The site on this HTH gntR-type domain-containing protein from Acinetobacter posed a problem of mixed chemistry. Its helices and loops set greasy and aromatic side chains beside glutamines and charged groups, so a binder had to cover the former without stranding the latter. The binder was a nanobody, numbered sequentially along its chain. All structures and outcomes here were computed, and none was measured.

Target sequence: MAFQYQILANQIAKKIRSGEIQPNQKLNSLRIFSKNHNISMTTAKACYELLESQGLIFVKYKSGYFVRTNQEQIRNKSVFQFILNSYHIQEK

Starting nanobody: EVKLVESGGGLVQPGGSLRLSCAASGSISSLVVVGWYRQTPGKQRDLVADILSRGLIVYGDSVKGRFTISRDNTKNTVYLQMNSLKPEDTAVYYCYGLDRDGREYWGQGTQVTVSS

Predicted structure:
């Protein structure tokens, strides 16, 4: 819902860190990602921009979005757990 | 480390406007997300608005078209312009930041009350 793009980004980050989505693997286009998750294009863009700003993915001109290599990813060790905890722990 | 301090909350009549400010003690340009969240008693914090580092803005559905978020990196400040306020907008509003390493920063909150 309100945190939808952050939740989706964390799920993808977990798959990248576990190796389920491998380095240099191509991600779905924003259009396909939006359709598959039944989310707006704005939410899809926010999800991918968050992943990119955290150094997990990059855009290749005219080719799409790709997972960065492990050496490029080493700096982002806790992002998935931290965002997920914030979503579940936010109470009065 | 970044510290966030909100100001501008208060009591306003339905249909009125308020502008919230969030002053940062560290550089907000180092944050990958800056934004505003709100919480009513007994409920989870809801997204009001986020600005991502490249300028993409995400609004909560209930405030879209009425609220505008902006940032001024030279003043280290994030703003929330709230127009056409409704009683449902009554909440504590929190300034929020997320850095590249995933660390979250929250302000102490400012109360906004929309009532006749």

In the starting model, the binder's framework met target Ala2, Phe3 and Gln6, while CDR2 lay against target Tyr5 and the helix running from Lys45 to Glu52. CDR1 and CDR3 both reached target Ser53. Each design was made from, and compared with, the best so far, called the parent.

The first design put threonine in place of Arg54, a CDR2 residue that formed a salt bridge with target Glu52. With this mutation, predicted engagement was roughly preserved, and the parent stayed. Threonine hydrogen-bonded to target Glu49 instead, which may have offset the lost bridge.

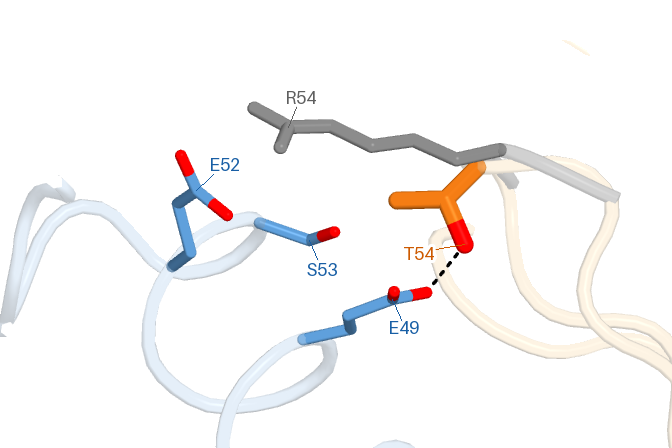
Threonine in place of Arg54 near target Glu49 and Glu52, with the old side chain gray, the new one orange and target residues blue. Dashes in these pictures mark polar contacts in a single prediction; the text counts only contacts that most of the models share.

Next came tyrosine in place of Gly102, which grazed target Phe82 from CDR3. This variant was predicted to bind worse. The ring hydrogen-bonded to target Gln54 and lay against Val79, but the pose shifted, costing binder Leu47 its contact with target Phe3 and binder Arg100 its hydrogen bond to the target Ser53 backbone. The bulk probably forced that move.

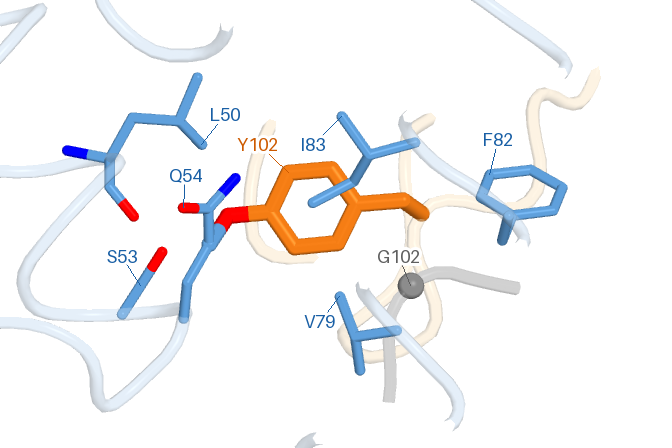
Tyrosine in place of Gly102, near target Gln54, Val79 and Phe82.

Aspartate in place of the same Gly102 was paired with histidine in place of Asp101, which had no lasting target contact. After these mutations, the binder was expected to hold more loosely. Aspartate bridged to target Arg17 and hydrogen-bonded to Gln54, while histidine brushed Lys77 and Gln81. Again the pose moved and the same two contacts vanished, apparently outweighing the gains.

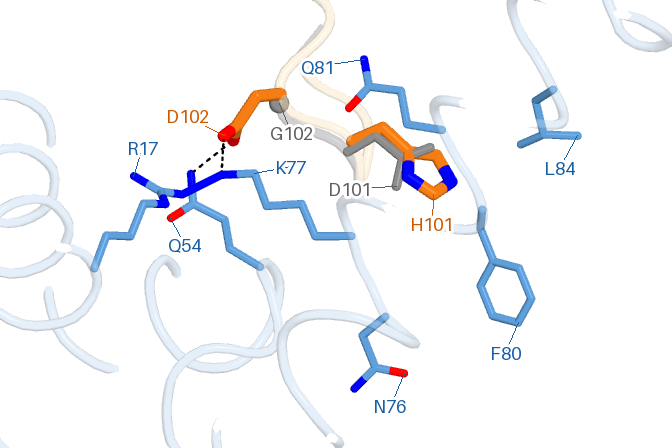
Aspartate in place of Gly102 and histidine in place of Asp101 near target Arg17, Gln54 and Lys77, with the old binder laid onto the new pose.

Threonine in place of Arg54, the partner of target Glu52, returned alongside glutamate in place of Leu98, a CDR3 residue resting on target Phe82. Predicted engagement was severely impaired, and no reliable pose emerged. Since the threonine alone had been tolerated, the likelier cause was the glutamate, a charge in greasy surroundings.

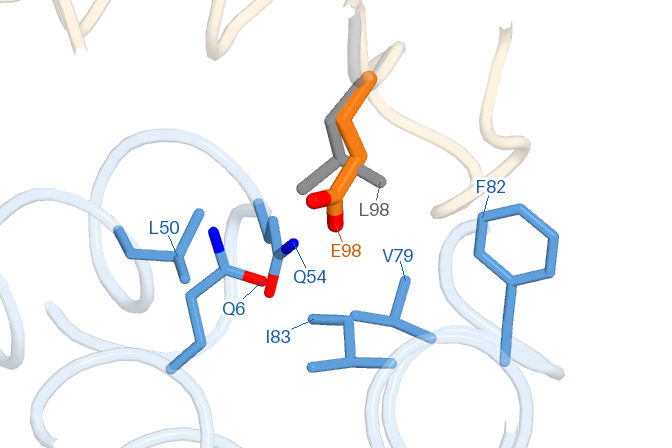
Glutamate in place of Leu98 near target Leu50 and Phe82, with the variant laid onto the parent's pose.

Another design had lysine in place of CDR2's Ser53, which skimmed the target's own Ser53, and serine in place of Gly102, beside target Phe82. Its interface was predicted to bind better, and it became the parent, carrying both mutations forward. Lysine made no steady contact, serine hydrogen-bonded to target Gln54, and binder Val32 gained contact with target Leu50. Serine may have been small enough to reach Gln54 without displacing the binder, though neither mutation was tested alone.

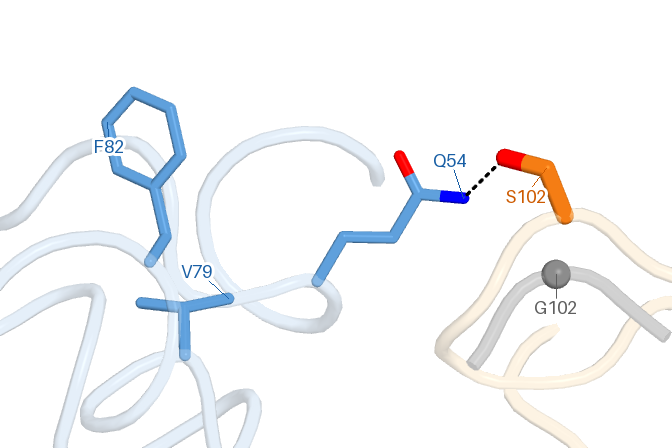
Serine in place of Gly102, near target Gln54, Val79 and Phe82.

Lysine in place of Arg54, still bridged to target Glu52, was combined with aspartate in place of Arg100, which now lay against target Gln54. The binder was then expected to bind more loosely. Lysine kept the bridge, but aspartate only grazed target Ser53, and binder Val32 left target Leu50. That cast suspicion on position 100.

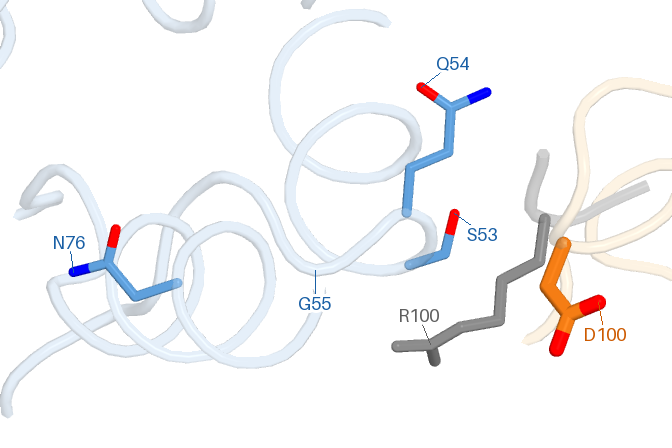
Aspartate in place of Arg100, near target Ser53 and Gln54.

Threonine in place of Arg100 changed that neighbor of target Gln54 on its own. Modelled engagement was impaired. Threonine only brushed target Ser53 and Gln54, and binder Val32 again lost target Leu50. Both replacements were short, suggesting that arginine's reach helped seat this edge.

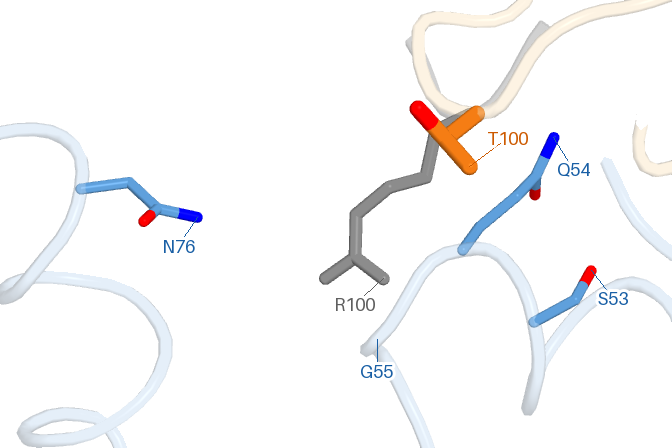
Threonine in place of Arg100, near target Ser53 and Gln54.

In CDR1, tyrosine was tried in place of Val33, which lightly touched target Tyr5, Gln6 and Leu50. The variant was predicted to bind far worse and had no dependable pose. Light contact need not mean spare room, and the ring probably could not fit.

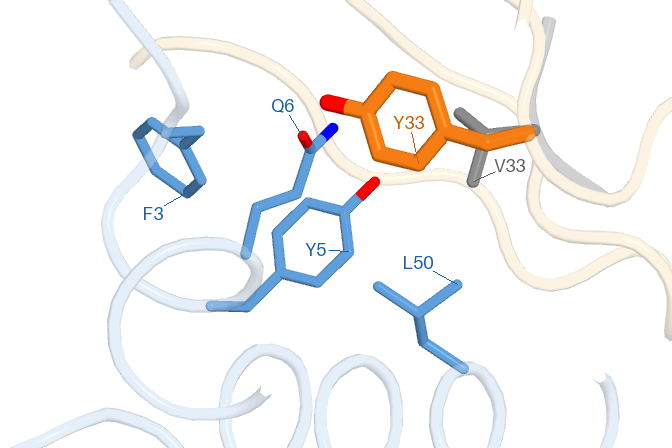
Tyrosine in place of Val33 near target Tyr5, Gln6 and Leu50, with the variant laid onto the parent's pose.

Two CDR2 mutations followed: lysine in place of Leu52, which covered target Tyr5, Ala46 and Glu49, and phenylalanine in place of Leu56, which covered target Lys45, Ala46 and Glu49. Afterward, predicted binding was much looser, with no trustworthy pose. A buried charge, a crowded ring or both could have been responsible.

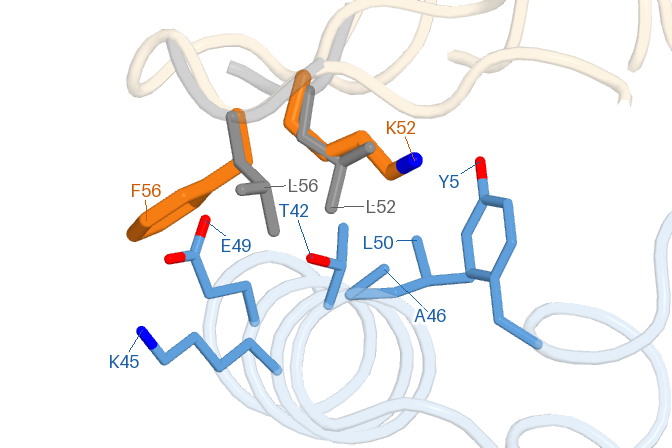
Lysine in place of Leu52 and phenylalanine in place of Leu56 near target Tyr5, Ala46 and Glu49, with the variant laid onto the parent's pose.

In CDR3, glutamine in place of Tyr96 came with tyrosine in place of Ser102; the old residues hydrogen-bonded to target Gln6 and Gln54, respectively. Engagement was computed to weaken. Glutamine held no steady contact, while the new tyrosine kept the Gln54 bond and touched target Leu50, Phe80 and Ile83. Losing the Gln6 bond may have hurt, but tyrosine at 102 had also fared poorly alone.

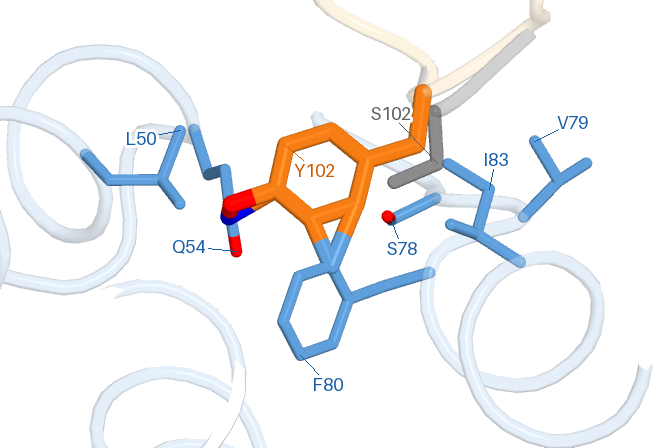
Tyrosine in place of Ser102 near target Leu50, Gln54, Phe80 and Ile83, with the old binder laid onto the new pose.

Histidine in place of Leu56 altered the cover over target Lys45, Ala46 and Glu49. This variant was predicted to bind worse. Histidine kept all three neighbors and added a hydrogen bond to the target Thr42 backbone, so the contacts did not explain the decline.

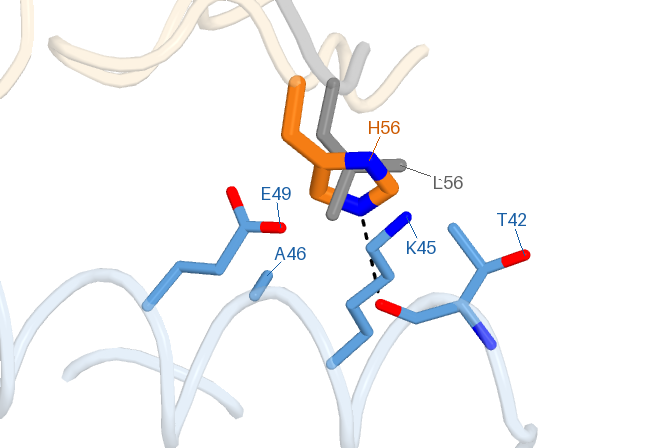
Histidine in place of Leu56, near target Thr42, Lys45, Ala46 and Glu49.

Glycine in place of that same Leu56 accompanied serine in place of Val32, which sat on target Leu50 and Ser53. After both mutations, the expected hold was looser. Serine hydrogen-bonded to target Ser53 and Gln54, and the glycine backbone to Glu49. However, the pose shifted, parting binder Tyr96 from target Gln6 and binder Leu98 from target Leu50. The new polar bonds seemed a poor trade for nonpolar packing.

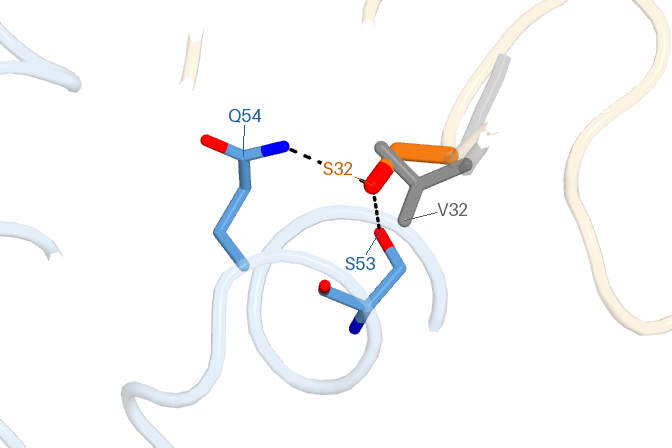
Serine in place of Val32 near target Ser53 and Gln54, with the old binder laid onto the new pose.

Threonine in place of Val58 added a hydroxyl where CDR2 grazed target Tyr5, Thr42 and Ala46. Predicted engagement was impaired. Threonine leaned on target Phe3, and binder Arg45 gained a backbone hydrogen bond with target Met1, but binder Tyr37 and Asp50 both lost their bonds to target Gln6. Those losses plausibly mattered more.

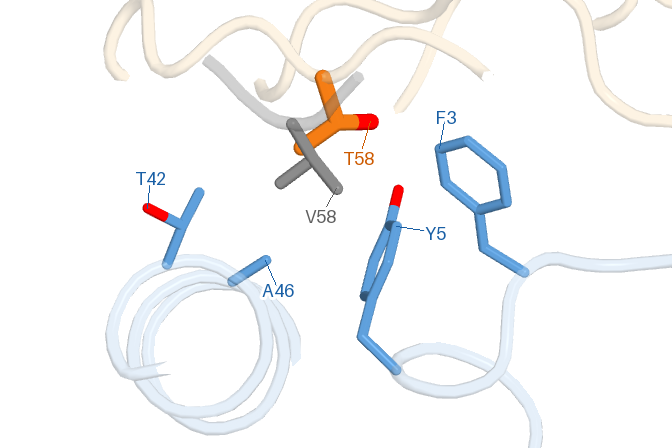
Threonine in place of Val58, near target Phe3, Tyr5, Thr42 and Ala46.

Tryptophan in place of Asp101 changed a CDR3 residue with no stable target partner. The variant was predicted to bind about as well as the parent, which was retained. Tryptophan found no partner either, presumably because this position lay outside the interface.

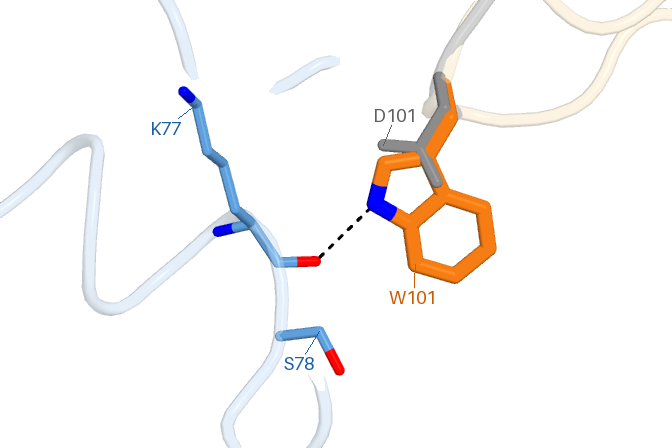
Tryptophan in place of Asp101, with target Lys77 and Ser78.

Tryptophan in place of Asp50, which hydrogen-bonded from CDR2 to target Tyr5 and Gln6, was joined by histidine in place of Tyr96, another partner of Gln6. The binder was then expected to bind far more loosely, and no credible pose was found. Disturbing both polar anchors while adding bulk was probably too much, though the blame could not be divided.

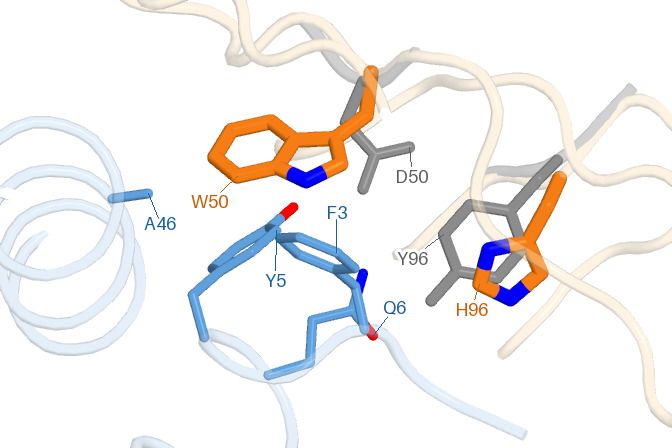
Tryptophan in place of Asp50 and histidine in place of Tyr96 near target Tyr5 and Gln6, with the variant laid onto the parent's pose.

Tyrosine in place of Leu56 put a larger ring over target Lys45, Ala46 and Glu49. Modelled engagement fell. The ring touched Lys45 and Glu49 but missed Ala46, while binder Arg54 gained a salt bridge to Glu49. Taken with the other replacements, this suggested that leucine's branched, nonpolar shape suited the helix face.

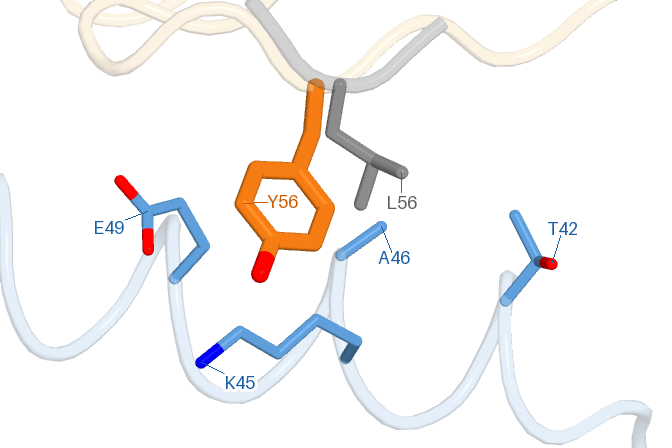
Tyrosine in place of Leu56, near target Lys45, Ala46 and Glu49.

Tyrosine in place of Glu104 changed a CDR3 residue that just reached target Gln6. This variant was predicted to bind better and became the parent. Tyrosine hydrogen-bonded to Gln6, while binder Tyr37 gave up its own bond there and binder Leu56 lost target Glu49. Binder Leu47, Asp50 and Arg54 gained contacts with target Met1, Phe3 and Glu49, respectively. The new bond may have settled the binder against the target's N-terminal end.

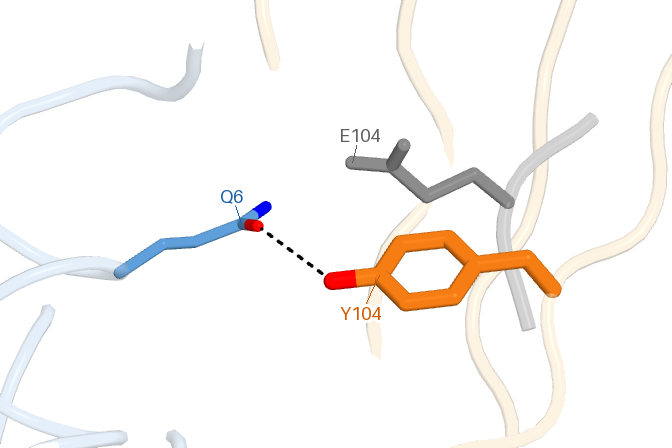
Tyrosine in place of Glu104, beside target Gln6.

That design was the best overall, with lysine in place of Ser53, serine in place of Gly102 and tyrosine in place of Glu104. It was predicted to bind far better than the starting nanobody, although confidence in its interface was only moderate.

Final nanobody: EVKLVESGGGLVQPGGSLRLSCAASGSISSLVVVGWYRQTPGKQRDLVADILKRGLIVYGDSVKGRFTISRDNTKNTVYLQMNSLKPEDTAVYYCYGLDRDSRYYWGQGTQVTVSS

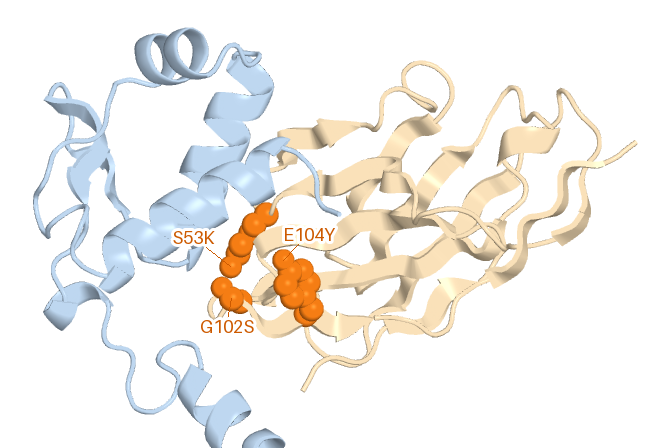
The final complex, with the target pale blue, the binder pale orange and the side chains that differ from the start as orange spheres.

For this target, the predictions favored hydrogen-bond partners around its Tyr5 and Gln6, supplied by binder Asp50, Tyr96 and Tyr104. They favored modest aliphatic side chains over the nonpolar patches: binder Leu47 and Val58 on target Phe3, Leu52 and Leu56 on target Ala46, and Val32 and Leu98 on target Leu50. Near target Ser53 and Gln54, they preferred the long arginine at binder position 100 and, less certainly, a small polar residue at 102. Binder positions 54 and 101 tolerated some change. The things to avoid were rings at binder positions 33, 56 and 102, probably charges at 52 and 98, and new contacts bought by pulling the binder out of its pose.